The target is endoribonuclease YbeY from the PVC group of bacteria.

Target sequence: MKIQLHNPQTKHPLNLPAIQQLATWLGAHIQSLQQPWGEITLLLTDDSGITHYNQQYFAKNQPTDVISFRHDPIPGEPNQLTGDLIINIQRAHQEGTQRGDRDFELAFYIAHGFDHLNGATDETPQKRNAMHRREKKWLQQANELNLTTQLFQSEH

Starting minibinder sequence: MRRRELTARNSKYARPIFARLLSRLIRRYRRRNGGRGPSPETIARLVALAREYAPTYRIIAWESR

Structure prediction before any mutation:
């Protein structure tokens, strides 16, 4: 498995090594049930950037927290799953500040994205609750390893 | 709706799917060639591959809150 970060947003300084470490741990900890993970790309964007994707793929002209793309294998590659996580840093900062922990909010968006790539669905209240329970458990484990702190850089 | 299956058979998604597939093929080429970008001749071959693969290429997309 390979995690690649792309950070076009400039609104909030990020600790990219810390985000890389958390995402790598989450991907390794969340073992794919059907196929090994290939390459996963995290696009770290803002309200404007994620709205472009939401409009193009879901016909919604509004921001959201995360958009996940799981790609089928292509001929000539190992039978591995690849995907893209579109993460709204602006929303994570805003909601995380309101809830008292910006780093944990961002960590939650990343974990939620991986959960979907692994095949999780939230189409019923029971499935949504199950997703949140296991994601919370994963993040508690990551937090014990200090993987959910200092994802945002301190602002002066 | 929070989940969509994206294929080139739906004309709404044909161009976006092709673009994502081509981008993936270019990234694969760079990984296999020391990070070097493809020549114009290689790009033409990757475009042809994307056309060949697109009819069966599937993406599952999720919008999440």
């Amino acid at each position: 498995m390979k995690i690649q970060l792309h950070n076009p947003q400039t609104k909030h300084p990020l600790n990219l090594p810390a985000i890389q470490q958390l995402a790598t741990w989450l991907g390794a900890h969340i073992q794919s049930l059907q196929q090994p993970w290939g390459e996963i790309t995290l696009l770290l964007t803002d309200d404007s950037g994620i709205t472009h994707y939401n409009q193009q793929y879901f016909a919604k002209n509004q921001p959201t927290d995360v958009i996940s793309f799981r790609h089928d294998p292509i001929p000539g590659e190992p039978n591995q799953l690849t995907g893209d996580l579109i993460i709204n840093i602006q929303r994570a900062h805003q909601e995380g500040t309101q809830r008292g922990d910006r780093d944990f909010e961002l960590a939650f968006y990343i974990a939620h994205g991986f959960d979907h790539l692994n095949g999780a669905t939230d189409e019923t209240p029971q499935k949504r609750n199950a997703m949140h329970r296991r994601e919370k458990k994963w993040l508690q484990q990551a937090n014990e390893l200090n993987l959910t702190t200092q994802l945002f850089q301190s602002e002066h | 709706m929070r989940r969509r299956e994206l294929t080139a058979r739906n004309s709404k998604y044909a161009r976006p799917i092709f673009a994502r597939l081509l981008s993936r093929l270019i990234r694969r080429y760079r990984r296999r060639n020391g990070g070097r970008g493809p020549s114009p001749e290689t790009i033409a071959r990757l475009v042809a591959l994307a056309r060949e693969y697109a009819p069966t290429y599937r993406i599952i997309a999720w919008e999440s809150r």

All structures and effects on binding described here are computed predictions, not laboratory measurements.

## Design 1: positions 31 and 32

We mutate binder arginine 31 to glutamate and arginine 32 to valine, both in the first helix. Arg31 forms a salt bridge with target Glu39, and Arg32 hydrogen-bonds to the backbone of target Gly76. The predicted outcome is a loss of binding, so the starting sequence remains the baseline. Neither new residue keeps a steady contact, and Glu39 probably repels the incoming glutamate.

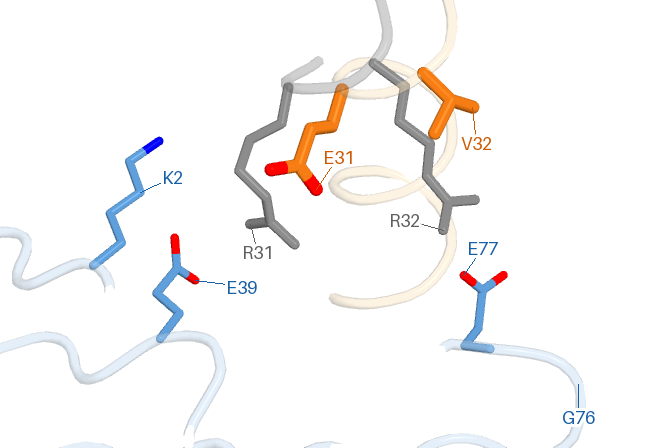
Arginine 31 to glutamate and arginine 32 to valine, with old side chains gray, new ones orange, and target residues including Glu39 and Gly76 blue. Each close-up shows one of several predicted models, with close polar atoms joined by dashes; some don't hold up in repeat predictions, and the text doesn't count them.

## Design 2: positions 6 and 31

We change leucine 6 to lysine and arginine 31 to asparagine. Leu6, in the first strand, rests against target Tyr57 and Phe69, while Arg31 pairs with target Glu39. Due to these mutations, the modelled interaction is severely undermined. The binder cannot be placed reliably, so its new contacts are unknown. Putting a charge against aromatic rings while removing a salt bridge is a plausible cause.

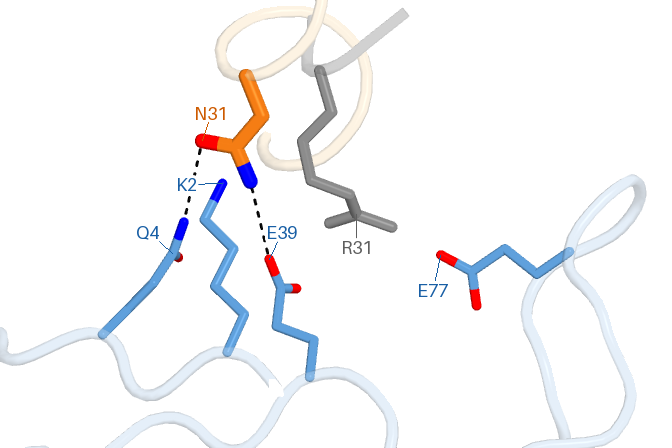
Arginine 31 to asparagine, with target Glu39 and Glu77.

## Design 3: positions 4 and 57

We mutate arginine 4 to isoleucine and tyrosine 57 to tryptophan. Arg4 touches target Phe58 and hydrogen-bonds to the backbone of target Tyr57. The binder's own Tyr57, in a loop, hydrogen-bonds to target His71 and touches Ile74. Applied together, the mutations yield a binder predicted to be tighter, which becomes the baseline.

Ile4 lies against target Tyr57 and Phe58. Trp57 spans target His71, Asp72 and Ile74 and hydrogen-bonds to the Asp72 backbone. A nonpolar side chain should suit the aromatic patch, and tryptophan offers a broad ring with a hydrogen-bond donor, so either mutation could be responsible.

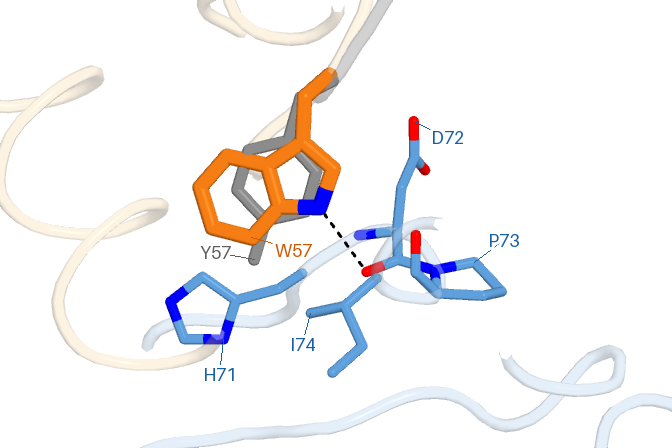
Binder tyrosine 57 to tryptophan, with target His71, Asp72, Pro73 and Ile74.

## Design 4: positions 24 and 28

In the first helix, we change arginine 24 to glutamine and arginine 28 to alanine. Arg24 contacts target His71, Ile74 and Thr82 and pairs with Asp84. Arg28 contacts target Ile74, Pro75 and Glu77. After these mutations, the binder shows a gain in predicted affinity, and both are carried into the new baseline.

Gln24 keeps the old contacts except the salt bridge, and Ala28 still touches target Glu77. Binder Leu25 and Arg31 gain packing against target Ile74 and Glu39, respectively. Shorter, neutral side chains may let this arginine-rich helix settle more comfortably.

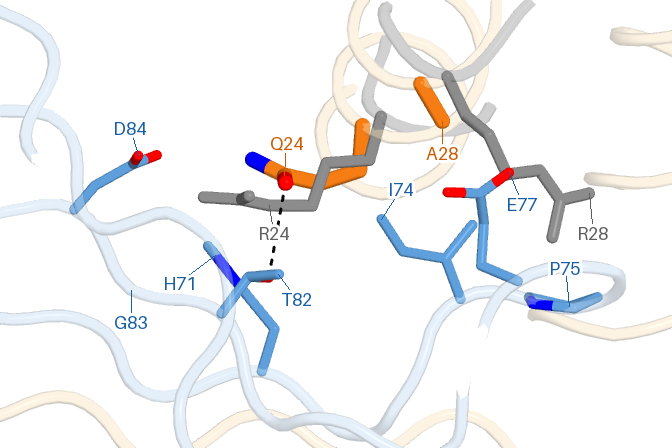
Arginine 24 to glutamine and arginine 28 to alanine, with target His71, Ile74, Glu77, Thr82 and Asp84.

## Design 5: positions 20 and 59

We mutate arginine 20 to leucine and isoleucine 59 to threonine. Arg20, in the first helix, hydrogen-bonds to target Tyr57 and His71 and pairs with Asp84. Ile59, in the second strand, sits against target Tyr57, Phe69 and His71. Introducing both lowers the predicted affinity. Leu20 touches only target Tyr57, while Thr59 loses that ring but hydrogen-bonds to target His71. The new bond probably cannot replace the lost polar network and nonpolar packing.

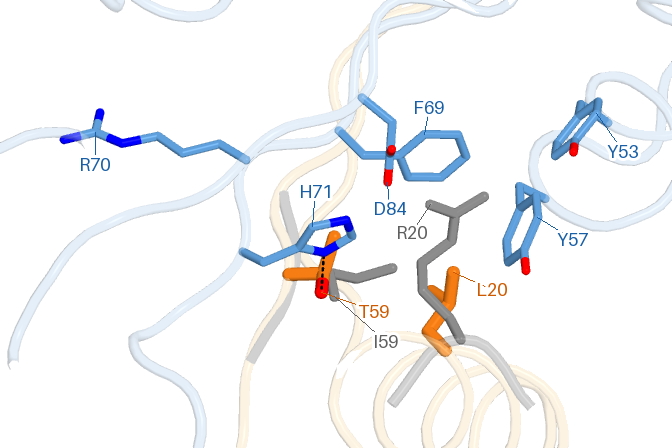
Arginine 20 to leucine and isoleucine 59 to threonine, with target Tyr57, Phe69, His71 and Asp84.

## Design 6: positions 1 and 59

We combine methionine 1 to glycine with isoleucine 59 to threonine. Met1 lies against target His116, Thr121, Asp122 and Met131, and Ile59 against the three rings just described. When introduced, the pair greatly impairs predicted binding. Gly1 keeps only a backbone hydrogen bond to target Asp122, and Thr59 again loses target Tyr57. Removing nonpolar surface at two sites likely explains the drop.

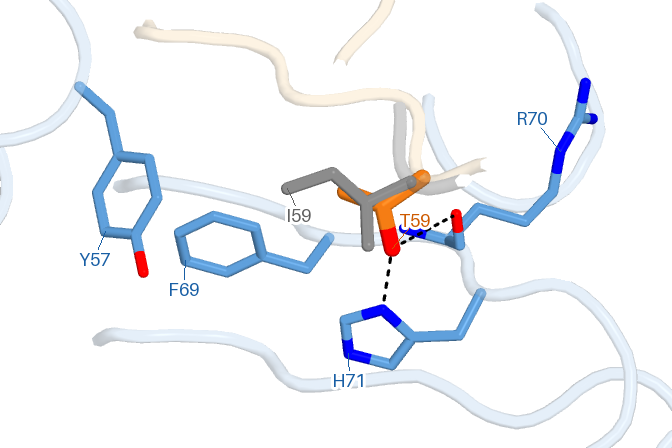
Isoleucine 59 to threonine, with target Tyr57, Phe69, Arg70 and His71.

## Design 7: positions 27 and 31

We change arginine 27 to glycine and arginine 31 to alanine. Arg27 hydrogen-bonds to target Thr41 and pairs with Asp84, while Arg31 pairs with target Glu39. The computed outcome is a loss of binding. Neither replacement holds a stable contact, suggesting that these acidic residues call for long, positive partners. Glycine may also destabilize the helix.

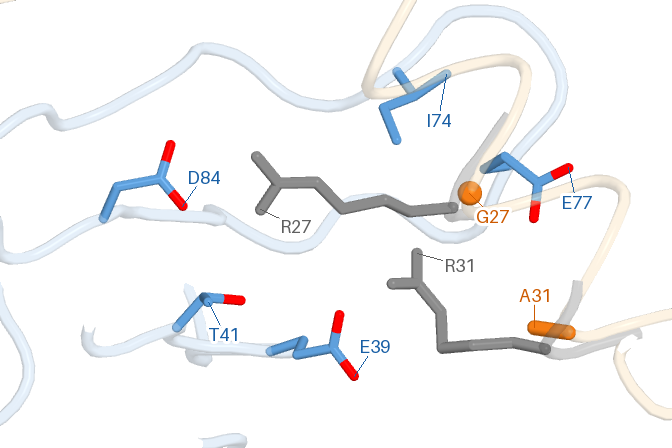
Arginine 27 to glycine and arginine 31 to alanine, with target Glu39, Thr41 and Asp84.

## Design 8: positions 16 and 20

We mutate proline 16 to isoleucine and arginine 20 to leucine. Pro16, in the first helix, touches target Gln56 and Tyr57, and Arg20 links target Tyr57, Phe69, His71 and Asp84. Due to these mutations, the predicted interaction is weakened. Ile16 retains only target Gln56, and Leu20 just grazes target Tyr57. Both designs containing Leu20 fare worse, which points to the arginine's network without isolating it.

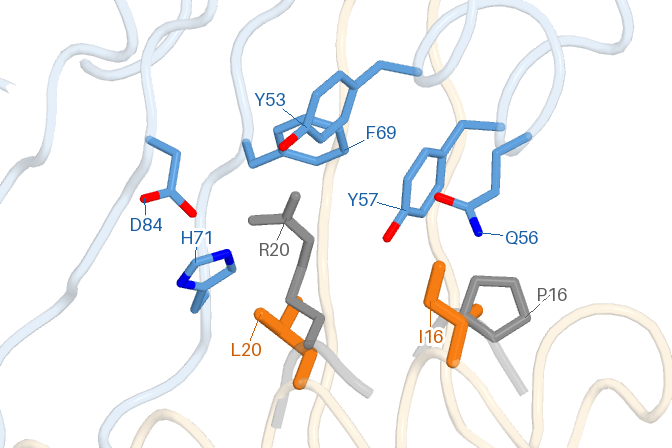
Proline 16 to isoleucine and arginine 20 to leucine, with target Gln56, Tyr57, His71 and Asp84.

## Design 9: positions 63 and 64

In the second strand, we change glutamate 63 to asparagine and serine 64 to arginine. Glu63 pairs with target Lys60 and contacts Phe58, Thr64 and Ile67. Ser64 hydrogen-bonds to target Thr64, Val66 and His112. The mutations yield a binder predicted to be much looser.

The binder shifts, with Asn63 contacting target Thr64 and Asp65. Arg64 pairs with target Glu105 but approaches the positive Arg99 and loses the backbone bond to Val66. Arginine may be too bulky to preserve the strand's alignment.

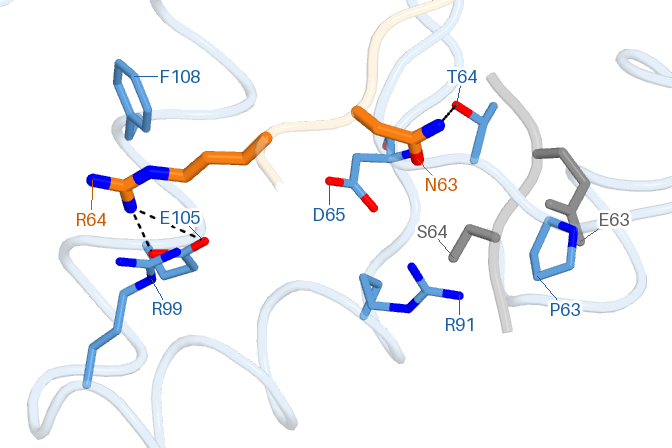
Glutamate 63 to asparagine and serine 64 to arginine, with the old binder overlaid on the new pose beside target Thr64, Asp65, Arg99 and Glu105.

## Design 10: positions 58 and 63

We mutate arginine 58 to lysine and glutamate 63 to lysine. Loop residue Arg58 forms a salt bridge with target Asp72, as Glu63 does with target Lys60. Afterward, predicted affinity is about level with the baseline, which we keep. Both bridges disappear, but Lys58 stays against target Asp72 with its backbone bonds intact, and Lys63 touches target Phe58 and hydrogen-bonds to Asn54. The bridge to Lys60 therefore seems replaceable.

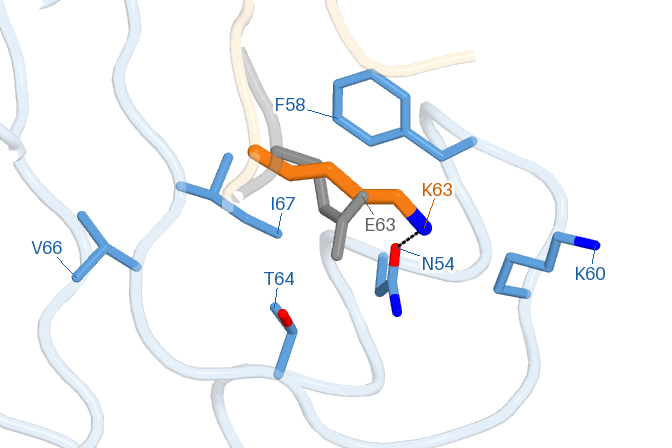
Glutamate 63 to lysine, with target Asn54, Phe58 and Lys60.

## Design 11: positions 49 and 58

We change leucine 49 to tryptophan and arginine 58 to glutamine. Leu49, in the second helix, touches target Pro75, and Arg58 pairs with target Asp72. Introducing these mutations sharply lowers computed affinity. Trp49 reaches target Pro75 and Gly76, while Gln58 keeps only its backbone bonds to target Asp72. Unlike lysine, glutamine removes the positive charge, which may matter, though tryptophan's bulk could also contribute.

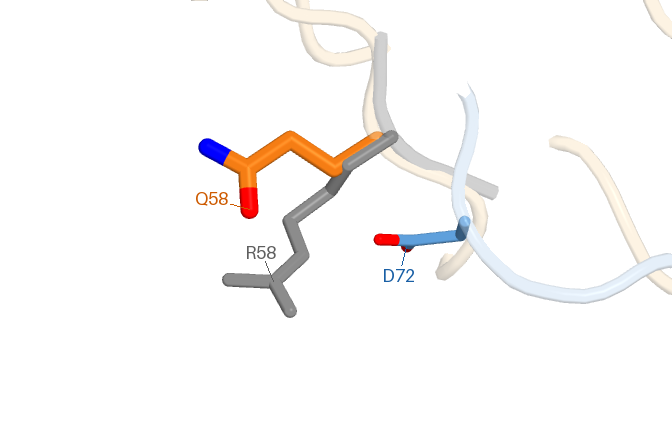
Arginine 58 to glutamine, with target Asp72.

## Design 12: positions 61 and 65

We mutate alanine 61 to leucine and arginine 65 to lysine. Ala61, in the second strand, nestles against target Phe58 and Phe69, and the terminal Arg65 lies near target Arg91. When introduced, the pair impairs modelled binding. Leu61 trades target Phe58 for Tyr57, and Lys65 sits near another positive residue, target Lys60. Binder Ile59 loses target Tyr57 and Phe69, suggesting that leucine crowds its neighbor.

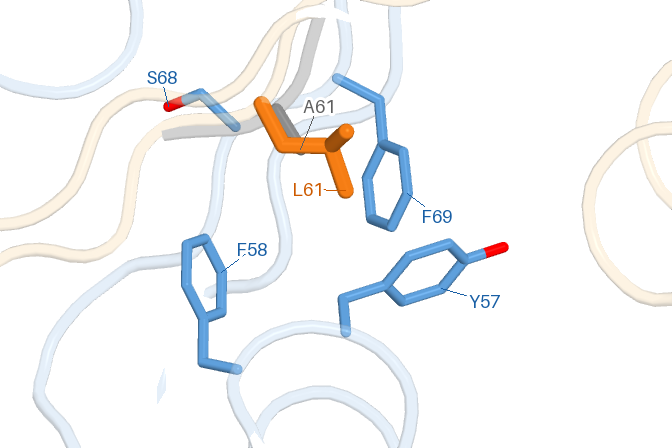
Alanine 61 to leucine, with target Tyr57, Phe58 and Phe69.

## Design 13: positions 16 and 61

We pair proline 16 to asparagine with alanine 61 to leucine. Pro16 touches target Gln56 and Tyr57, and Ala61 touches target Phe58 and Phe69. The expected outcome is a loss of binding. Asn16 preserves proline's contacts and adds a hydrogen bond, but with Leu61 present, binder Arg20 and Ile59 again lose target Tyr57. This repetition strengthens the case for a small residue at position 61.

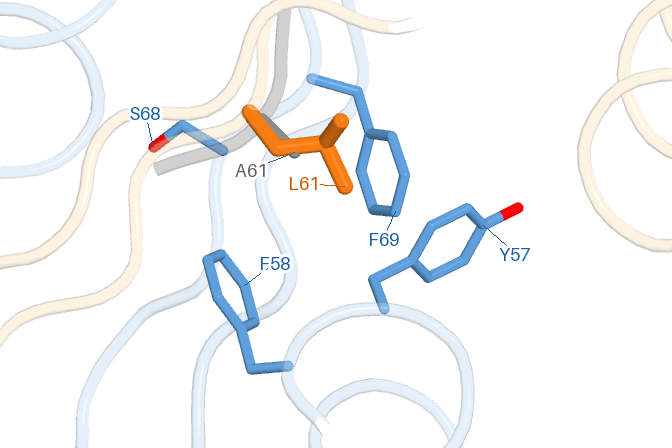
Alanine 61 to leucine, with target Tyr57, Phe58, Ser68 and Phe69.

## Design 14: positions 13 and 63

We change tyrosine 13 to glutamate and glutamate 63 to aspartate. Tyr13, in the first helix, leans on target Tyr57 and hydrogen-bonds to its backbone. Glu63 contacts target Phe58, Lys60, Thr64 and Ile67. Due to these mutations, the predicted interaction is strongly undermined. Glu13 makes no lasting contact, and the shorter Asp63 keeps the salt bridge but loses target Thr64 and Ile67. Lost packing at either site could be responsible.

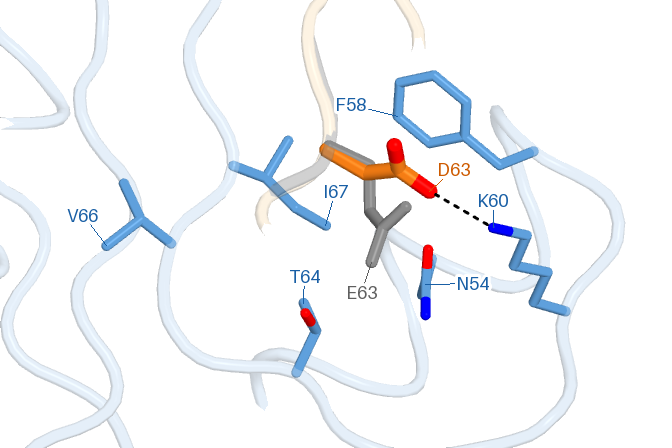
Glutamate 63 to aspartate, with target Phe58, Lys60, Thr64 and Ile67.

## Design 15: positions 32 and 58

We mutate arginine 32 to histidine and arginine 58 to tyrosine. These arginines form salt bridges with target Glu77 and Asp72, respectively. Together, the mutations yield a far looser binder in the prediction. His32 hydrogen-bonds to target Glu77 and Tyr58 retains its backbone bonds, but both bridges vanish. This acidic target loop appears to prefer positive partners.

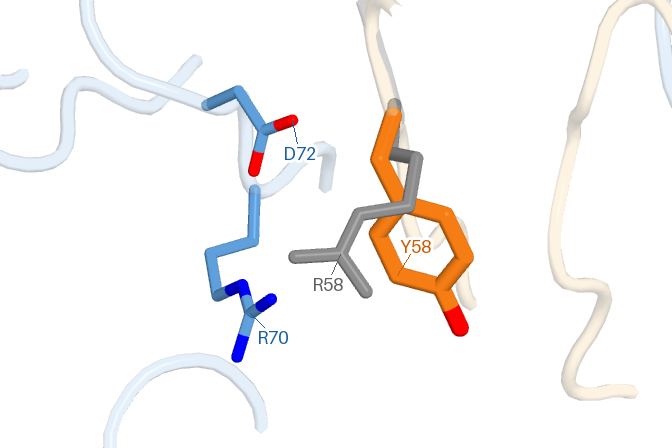
Arginine 58 to tyrosine, with target Arg70 and Asp72.

## Design 16: positions 21 and 24

We change leucine 21 to tyrosine and glutamine 24 to methionine. Leu21 only brushes target Pro75, while Gln24 touches target His71 and Ile74 and hydrogen-bonds to Thr82. After these mutations, the binder shows a large loss in predicted affinity. Tyr21 presses against target Ile74 and Pro75, and Met24 loses target His71 and the hydrogen bond. Binder Leu25 and Leu49 lose their hold on the same target loop, so tyrosine may be displacing useful contacts.

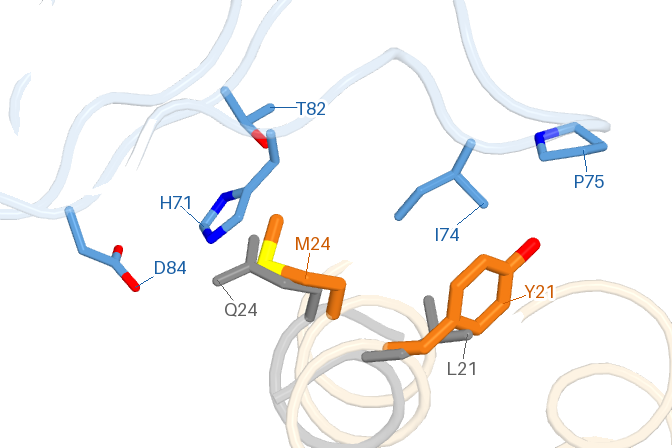
Leucine 21 to tyrosine and glutamine 24 to methionine, with target His71, Ile74, Pro75 and Thr82.

## Design 17: positions 27 and 63

We mutate arginine 27 to glutamate and glutamate 63 to threonine. Arg27 pairs with target Asp84, and Glu63 with target Lys60. Introducing both greatly lowers expected affinity. Glu27 finds no steady partner, while Thr63 contacts target Asn54 and Phe58, as the tolerated Lys63 does. That comparison makes the charge reversal near target Asp84 the likelier cause.

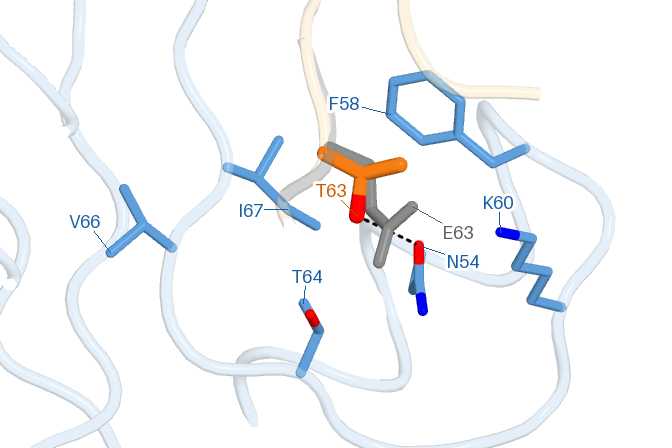
Glutamate 63 to threonine, with target Asn54, Phe58 and Lys60.

## Design 18: positions 25 and 60

We change leucine 25 to arginine and isoleucine 60 to threonine. Leu25 touches target Ile74, and Ile60 lies against target Arg70, their backbones hydrogen-bonded. When introduced, the pair has no real effect on predicted binding, and the baseline stands. Those contacts survive, and Arg25 and Thr60 add hydrogen bonds to target Pro75 and Arg70, respectively. Binder Leu49 loses target Pro75, perhaps offsetting any gain.

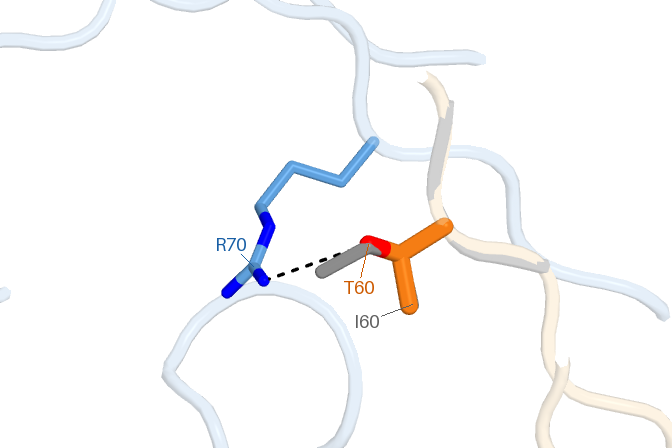
Isoleucine 60 to threonine, with target Arg70.

## What the predictions favor

The best binder is Design 4, predicted to bind far better than the starting sequence. It carries arginine 4 to isoleucine, arginine 24 to glutamine, arginine 28 to alanine and tyrosine 57 to tryptophan.

Final sequence: MRRIELTARNSKYARPIFARLLSQLIRAYRRRNGGRGPSPETIARLVALAREYAPTWRIIAWESR

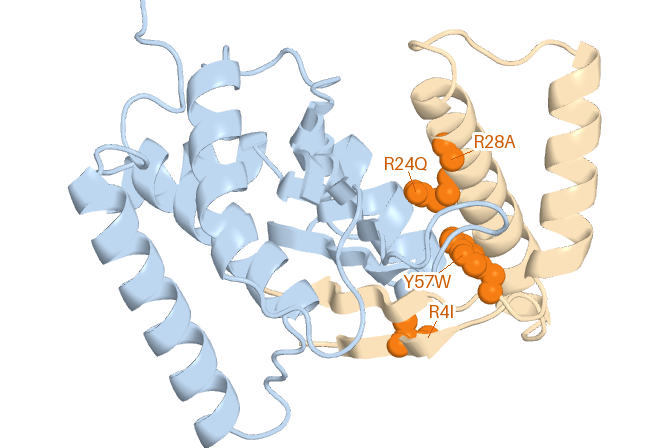
The final complex, with the target pale blue, the binder pale orange and the mutated side chains as orange spheres.

Because the mutations come in pairs, preferences at single positions are inferences. The predictions favor a second strand that pairs its backbone with target Val66, Ser68 and Arg70, with small side chains at binder positions 61 and 64. Around target Tyr57, Phe58 and Phe69, they favor nonpolar or aromatic residues, supplied by binder Ile4, Leu6, Tyr13 and Ile59. Binder Met1 adds packing near target His116.

Along target residues 71 to 77, the favored combination is binder Trp57, a neutral polar Gln24 and a small Ala28. Positive side chains are preferred at binder positions 20, 27, 31 and 58, and possibly 32, facing target Asp84, Glu39, Asp72 and Glu77. Binder positions 25, 60 and 63 tolerate some change.

The predictions disfavor removing or reversing those positive charges, replacing the nonpolar packing on the aromatic patch with polar groups, and adding bulk that displaces neighboring contacts.